# Mutating a minibinder against an SH3b domain-containing protein

A phenylalanine in one of the target's loops offers its aromatic ring to the binder, at a site lined with methionines, prolines and other aromatic residues. The target is an SH3b domain-containing protein from Acetobacteraceae, and the binder has 91 residues. Every complex here is a computer model, and every outcome is predicted rather than measured.

Target sequence: MFFRKLSFAAFAGMSLACVSSHALAAGPKPVKPLQGYKCLAIDAPDSVMMDFNNPIPLRSAPNDHAPVIAPASAILAVNDPEQLDNGYVKSMNFAFKPGWVPTKWLKEYSEVHPGNTCAPYIMNDGKLGFKFGH

Starting binder: GEKRARLAKYKTLENGLEIHRSLIELEAHKHGIEDVFIPWPDEADDPDDVDVEELRDILKYLKALGKKYPELKKRVDKAIEIIEEILELVE

This is the structural model for those sequences.
């Protein structure tokens, strides 16, 4: 019998390390780099980004007919080097669900945000996140 | 029916929230604010499974964030609107 979804990373603070109990105290923090991955950024107008009914998609397969799993994040973790197929790049969402994102609005992170760095990370809440620098 | 429409609206709002998850962090980074990591809730497949108290905690966090960093207020306010719409839908 496992411990009913208790956090296994927060040994001493298991009952006290609930992120949802005090959002004001701290947000999640990067703990481990996602090795072999790099950042891409979406460079698209707000009219595209804010179309919640038809988001830039994370699809289950690299084609326009595949089901949409989730909206693509504005910052994407992709393999380094990229896995490309049919105008799509292999990526994932914040819950590490794998999928494919169309490449037409994607650029290297530093191209969209000059002078800034980005690296994909595993966060202390078990989700995908990013560590930024200058 | 009505249940299908409610689910569809929830999925649209959840898409908007997930998009804003990364937009707020990105906006912060553009302004040299590197430690803004919002404790977003896990996805719920159904509006009836939404953790209302978790969303209310996120609202408090976002409101404090928008006050602390006026540079983020536009993106933060939109995320607040989306969460308030989700809460209206599930309550």
């Amino acid at each position: 019998m496992f411990f009913r979804k208790l956090s296994f990373a927060a040994f001493a603070g298991m009952s006290l390390a609930c992120v949802s109990s005090h959002a004001l105290a701290a947000g999640p923090k990067p703990v481990k780099p996602l090795q072999g991955y790099k950042c891409l950024a979406i460079d698209a107008p707000d009219s595209v980004m804010m179309d919640f009914n038809n988001p830039i998609p994370l699809r289950s397969a690299p084609n326009d007919h595949a089901p949409v799993i989730a909206p693509a994040s504005a910052i994407l973790a992709v393999n380094d080097p990229e896995q490309l197929d049919n105008g799509y790049v292999k990526s994932m969402n914040f819950a590490f669900k794998p999928g494919w994102v169309p490449t037409k609005w994607l650029k290297e992170y530093s191209e969209v945000h000059p002078g800034n760095t980005c690296a994909p990370y595993i966060m202390n809440d078990g989700k995908l996140g990013f560590k930024f620098g200058h | 029916g009505e249940k299908r429409a409610r689910l569809a609206k929830y999925k649209t709002l959840e898409n908007g929230l997930e998009i804003h998850r990364s937009l707020i962090e990105l906006e912060a980074h553009k302004h040299g604010i590197e430690d803004v990591f919002i404790p977003w809730p896990d996805e719920a497949d159904d509006p009836d499974d939404v953790d209302v108290e978790e969303l209310r905690d996120i609202l408090k966090y976002l409101k404090a964030l928008g006050k602390k960093y006026p540079e983020l207020k536009k993106r933060v306010d939109k995320a607040i609107e989306i969460i308030e719409e989700i809460l209206e839908l599930v309550e």

The binder's first helix runs from target F52, past P71 and A74, to Y109 and F132. The following loop reaches target P28 and K127, while the third helix sits near target D46 and F52. Each mutant is built on and compared with the reference, the best design so far.

## Y61I

Y61I is predicted to bind as well as the starting design, which remains the reference. In the binder's second helix, Y61 only grazes target L24 and G27, and isoleucine makes no steady contact. The pose shifts, with gains and losses elsewhere that may offset each other.

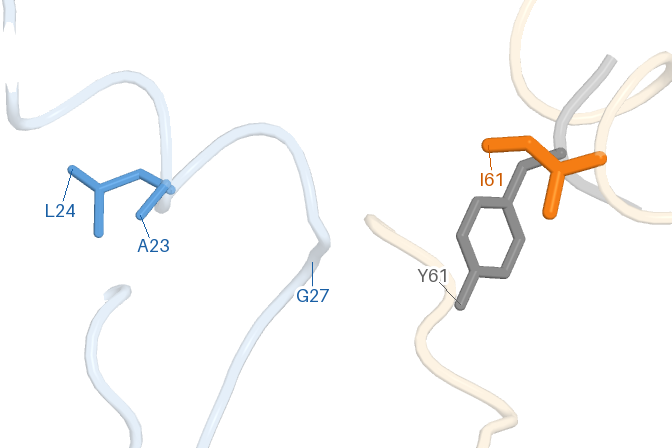
Y61I near target A23, L24 and G27, with the old side chain gray, the new one orange and target residues blue. Dashes in these pictures mark polar contacts in a single prediction; the text follows the consensus of the predictions, so the two can differ.

## K30N

After K30N, the binder is expected to bind more loosely. Lysine in the first helix lies against target H113, whereas the shorter asparagine merely brushes H113 and N116. Lost reach is a plausible cause, though the salt bridge from binder R75 to target D46 also disappears.

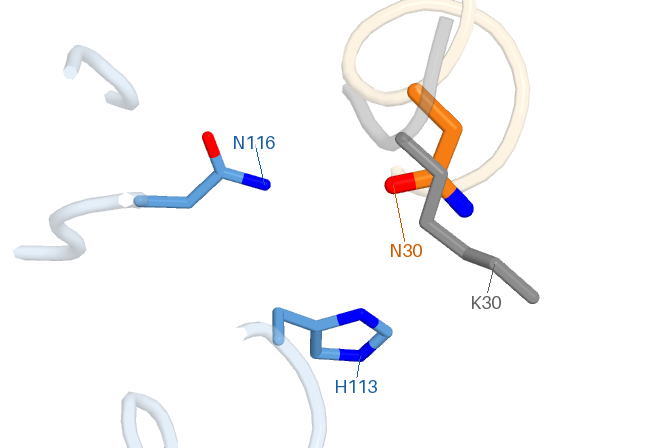
K30N beside target H113 and N116.

## H20N

The predicted affinity improves with H20N, and this mutant becomes the reference. Histidine in the first helix contacts target M50 and F52, while asparagine keeps only M50. Losing a contact does not explain a gain, but the ring may be an awkward fit here.

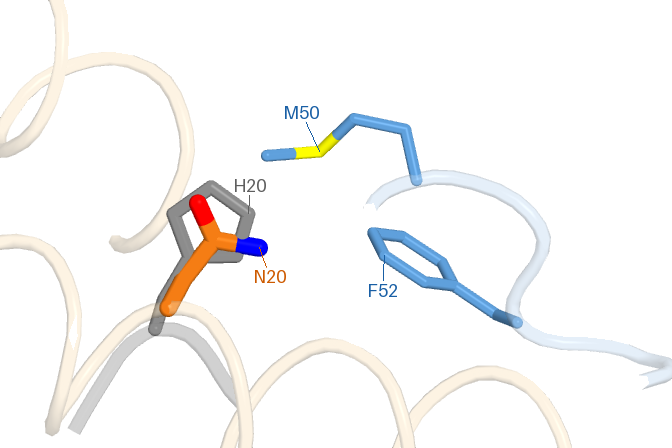
H20N beside target M50 and F52.

## N20T

N20T is an affinity-enhancing mutation in the model and is carried forward. Threonine gives up target M50 and only skims F52. Binder K78, in the third helix, now contacts M50, although binder L23 loses target A74. Both steps at position 20 suggest that a compact side chain suits it, perhaps by leaving room for neighbors.

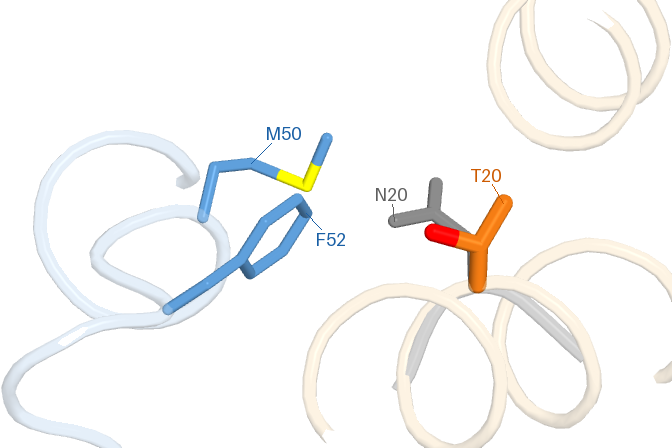
N20T beside target M50 and F52.

## E18D

The E18D mutant is predicted to engage the target as strongly as the reference does, and is not kept. Shortening this first-helix acid preserves contact with target P71 but drops F94, so that particular contact seems dispensable.

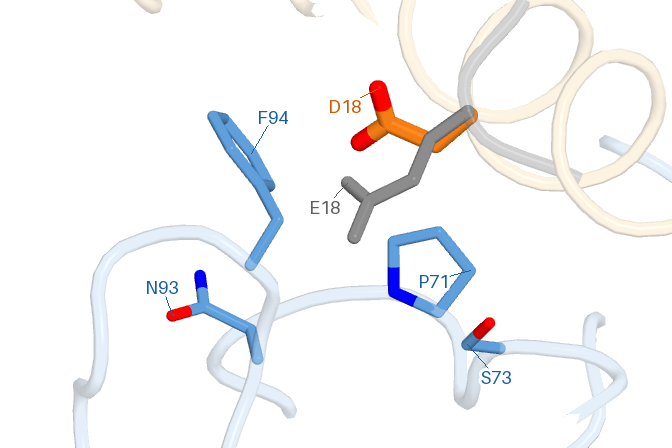
E18D near target P71, S73, N93 and F94.

## D42Q

With D42Q, binding is expected to stay level, leaving the reference unchanged. Neutral glutamine in the binder's loop loses the salt bridge to target K127, while binder L23 regains target A74. The bridge may be worth little, as is common when water competes for both charges.

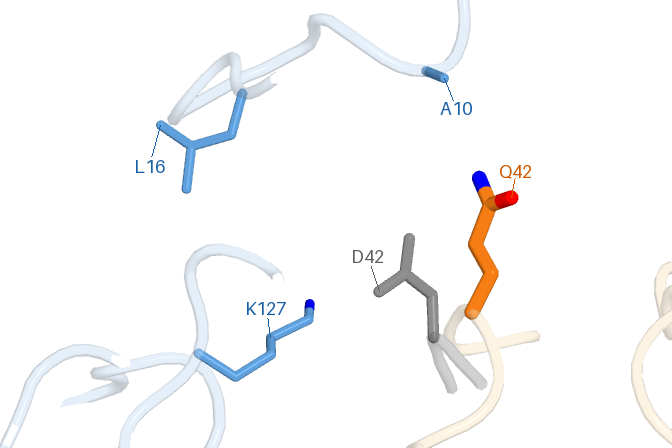
D42Q with target A10, L16 and K127.

## W40K+I58E

W40K+I58E is predicted to be a better binder, and both mutations enter the reference. Loop position 40 keeps its backbone hydrogen bond to target K127, and lysine adds contact with target F94, as its long hydrocarbon stem allows. Position 58, in the second helix, has no steady target contact before or after. Binder L23 also gains target M49, and binder Y61 gains target A26. Neither mutation is tested alone, so the credit cannot be divided.

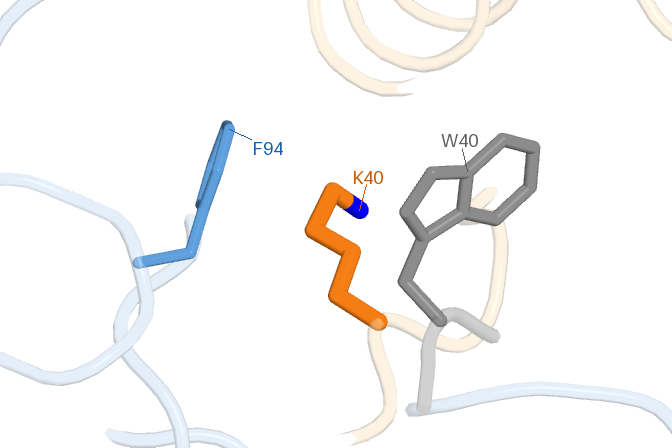
W40K beside target F94.

## E25F+F37Y

After E25F+F37Y, the binder is expected to bind far more loosely. Phenylalanine at first-helix position 25 turns a glancing contact with target F132 into packing against I75 and F132. In the loop, however, binder F37 lies among target P28, P30, M123, F130 and F132, whereas tyrosine reaches only G27 and P28, and the pose shifts. The hydroxyl may be unwelcome in this nonpolar patch, or the new ring at 25 may displace the loop.

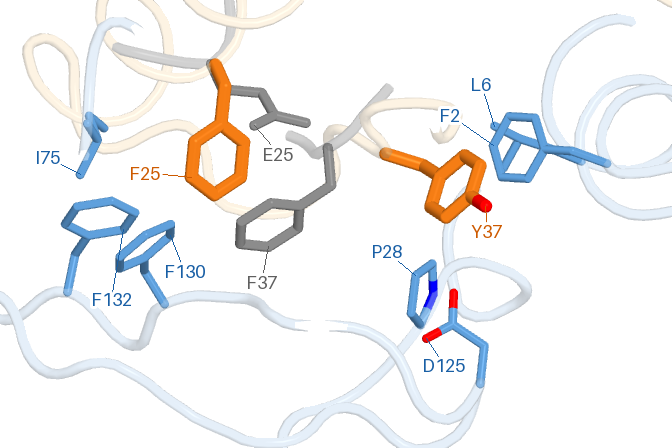
E25F+F37Y with target residues including P28, I75, F130 and F132, the old binder superposed on the new pose.

## I19A

Predicted affinity is severely compromised by I19A. Isoleucine in the first helix nestles among target M49, F52 and P71, while alanine scarcely reaches M49. Trimming the side chain probably leaves this hydrophobic pocket unfilled.

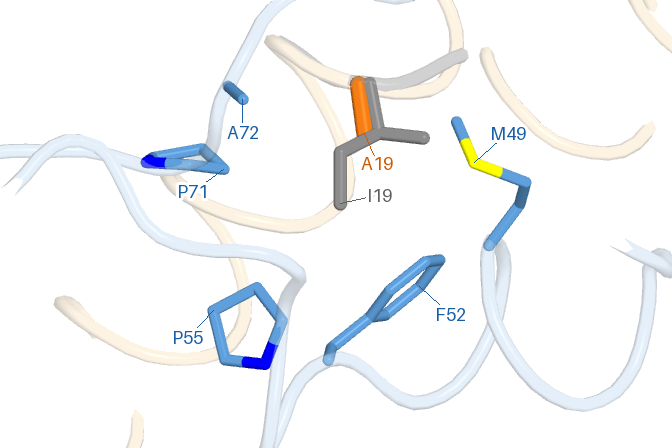
I19A among target M49, F52, P55, P71 and A72.

## P41E

P41E is affinity-neutral in the model and is set aside. The loop proline grazes target K127, and glutamate grazes K127 and F94 without forming a salt bridge. Binder D42 loses its own bridge to K127, again suggesting that this charge pair is optional.

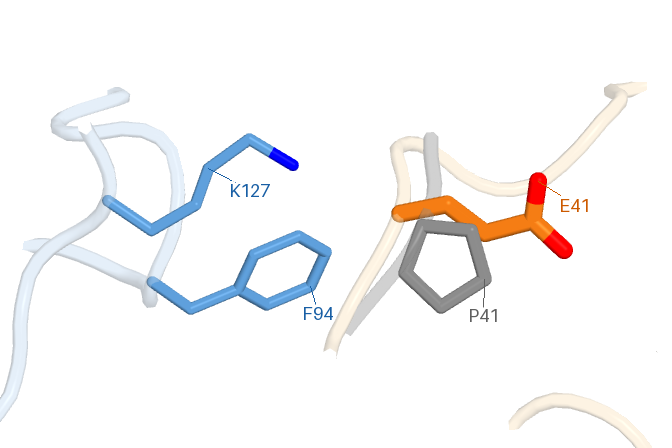
P41E near target F94 and K127.

## S22K

The S22K mutant is predicted to engage the target far less strongly than the reference does. Serine in the first helix sits against target S73 and A74 and hydrogen-bonds to the A74 backbone. Lysine loses that bond and stretches to target I75 and F130, while binder I19 and L23 lose target M49. A long, charged side chain probably cannot fit where the helix approaches so closely.

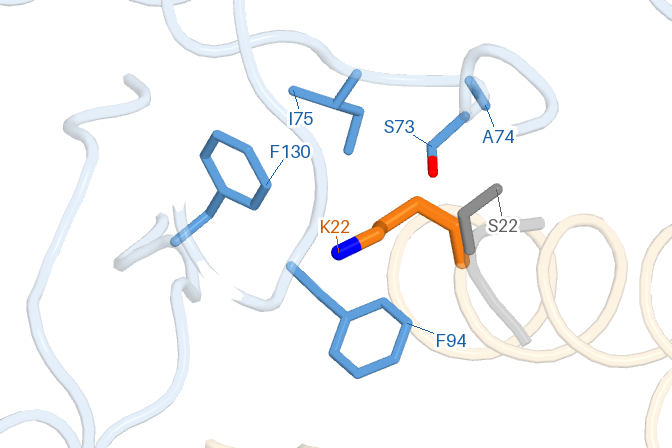
S22K among target S73, A74, I75, F94 and F130.

## H29A+I38K

With H29A+I38K, binding is expected to decrease. Binder H29, in the first helix, hydrogen-bonds to target Y109 and the G133 backbone and lies against Y109, N116 and F132. Alanine retains only F132, and the pose shifts. Loop position 38 stays marginal, near target P28, so losing the histidine's combination of ring and polar atoms is the likelier cause, though it is not isolated.

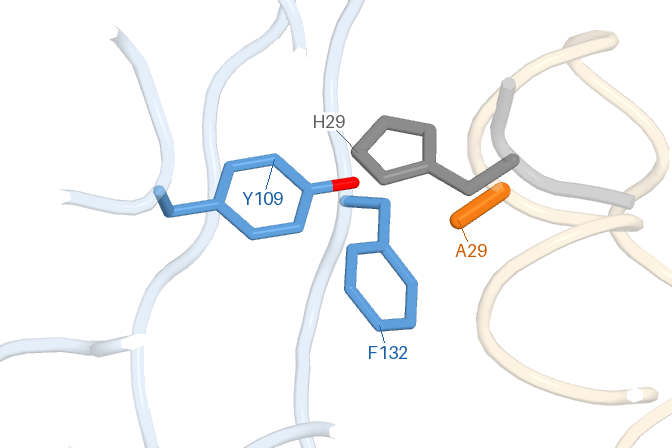
H29A near target Y109 and F132, the old binder superposed on the new pose.

## N15L+K30R

N15L+K30R is predicted to be a worse binder than the reference. Leucine in the first helix contacts target F52, P55 and P71 but cannot make asparagine's hydrogen bond to the F52 backbone. Nearby, binder T12 loses target F52 and its hydrogen bond to N53. Arginine at 30 keeps target H113, so the lost polar contacts seem the more probable explanation, although arginine could contribute.

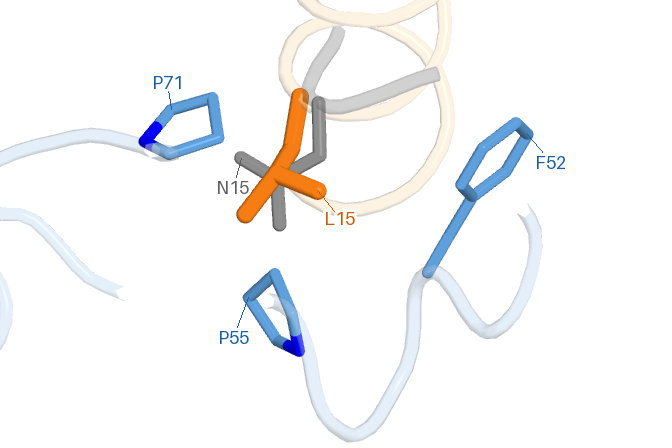
N15L beside target F52, P55 and P71.

## E25D+K78R

After E25D+K78R, the binder is expected to hold the target more loosely. Aspartate at 25 loses a faint contact with target F132, and arginine at 78 keeps target F52 but gives up M50. Binder E34 also loses several contacts with the target's C-terminal end. Both mutations conserve charge, which points to length or shape, but either could be responsible.

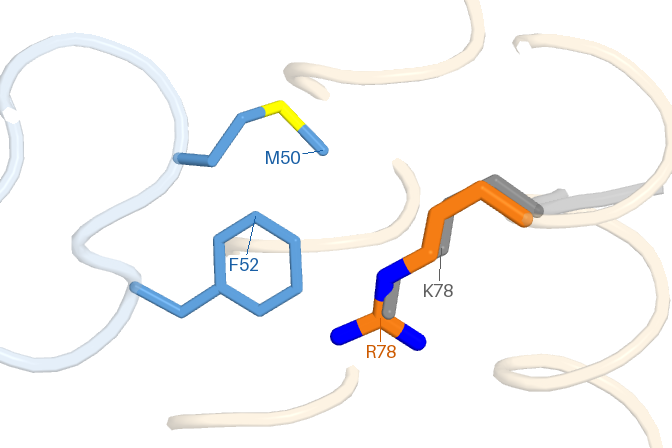
K78R beside target M50 and F52.

## E18D+L26I

Predicted affinity falls sharply with E18D+L26I. Position 18 keeps target P71. In the same helix, leucine at 26 spans target I75, Y109 and H113, whereas isoleucine meets A74 and I75, and binder S22 loses its bond to the A74 backbone. E18D alone is neutral on an earlier reference, so L26I is the likely cause. Isoleucine branches closer to the backbone, which may spoil both reach and fit.

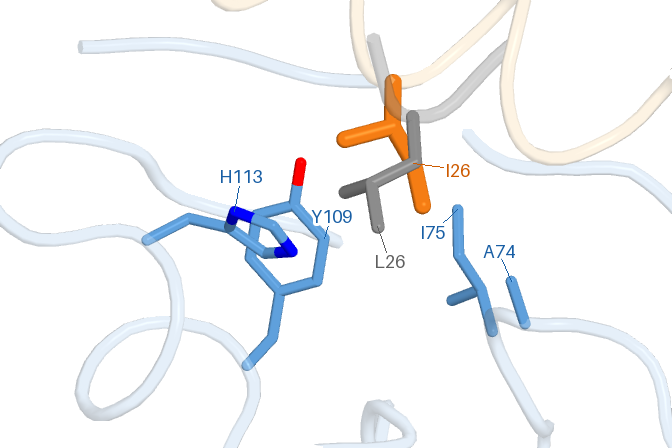
L26I among target A74, I75, Y109 and H113.

## I19T+I38Y

I19T+I38Y strongly reduces affinity in the model. Threonine at 19 loses target F52 and only brushes M49 and P71, while position 38 still just grazes target P28. Binder F37 also loses target F130 and F132. The tyrosine may play a part, but the result echoes I19A and suggests that the pocket needs nonpolar bulk.

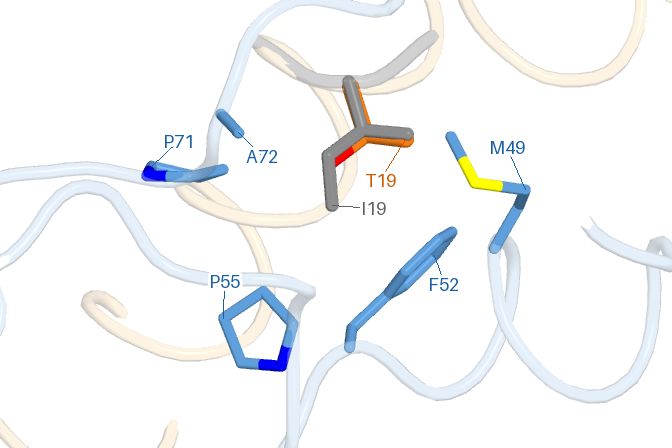
I19T among target M49, F52, P55, P71 and A72.

## L23Q

The L23Q mutant is predicted to engage the target less strongly than the reference does. Leucine in the first helix rests against target M49 and A74, whereas glutamine makes only light contact with these, D46 and M50. A polar amide is probably a poor match for this greasy surface. Farther away, binder E34 loses target F132 and G133.

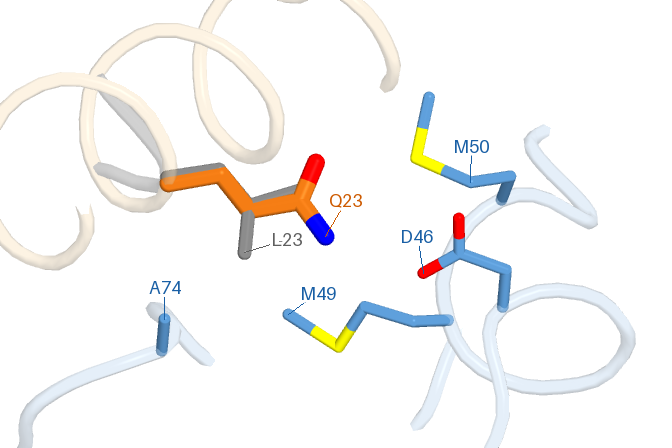
L23Q near target D46, M49, M50 and A74.

## E18Q+E34F

With E18Q+E34F, binding is expected to decrease. Glutamine at 18 keeps target P71. In the loop, glutamate at 34 hydrogen-bonds to the side chain and backbone of target H134, while phenylalanine touches N116, F132 and H134 without such bonds. Binder L26 and H29 also lose packing against target Y109. The lost hydrogen bonds are a plausible cause, though the charge removed at 18 may matter too.

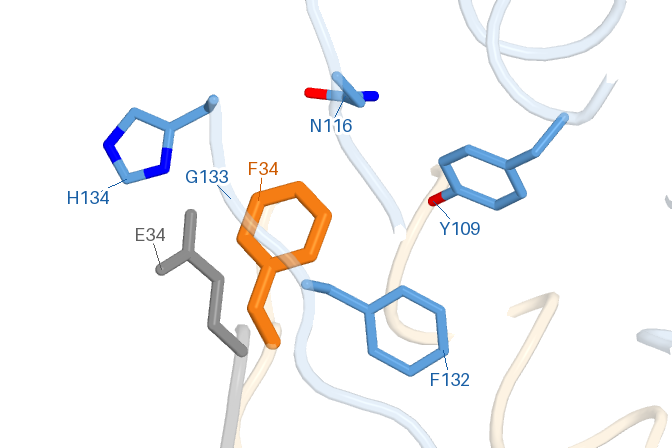
E34F among target Y109, N116, F132, G133 and H134.

## The final design: H20T+W40K+I58E

The best design carries H20T (reached through H20N), W40K and I58E. It is predicted to bind far better than the starting design, and its interface is modeled with confidence.

Final binder: GEKRARLAKYKTLENGLEITRSLIELEAHKHGIEDVFIPKPDEADDPDDVDVEELRDELKYLKALGKKYPELKKRVDKAIEIIEEILELVE

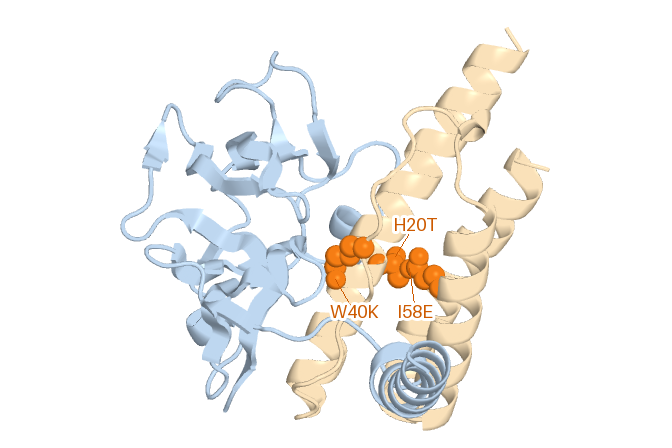
The final complex, with the target pale blue, the binder pale orange and side chains that differ from the start as orange spheres.

## What this target wants from a binder

The predictions favor a helix with closely fitted hydrophobic side chains: I19 among target M49, F52 and P71, L23 against target M49 and A74, and L26 across target I75, Y109 and H113. Beside them, they favor a small hydrogen-bonding serine at binder position 22, a compact threonine at 20, and a side chain at 30 long enough to reach target H113.

Evidence from paired mutations is less certain. It supports keeping binder F37 against the patch around target M123 and F130, binder K78 against target M50 and F52, and the hydrogen bonds from binder N15, H29 and E34 to target F52, Y109 and H134, respectively. Binder K40 and E58 are favored as a pair, while positions 18, 41, 42 and 61 tolerate the single mutations tried.

The models argue against shrinking binder position 19, making 23 polar, enlarging 22, moving the branch at 26, or trading hydrogen bonds for extra hydrophobic contact.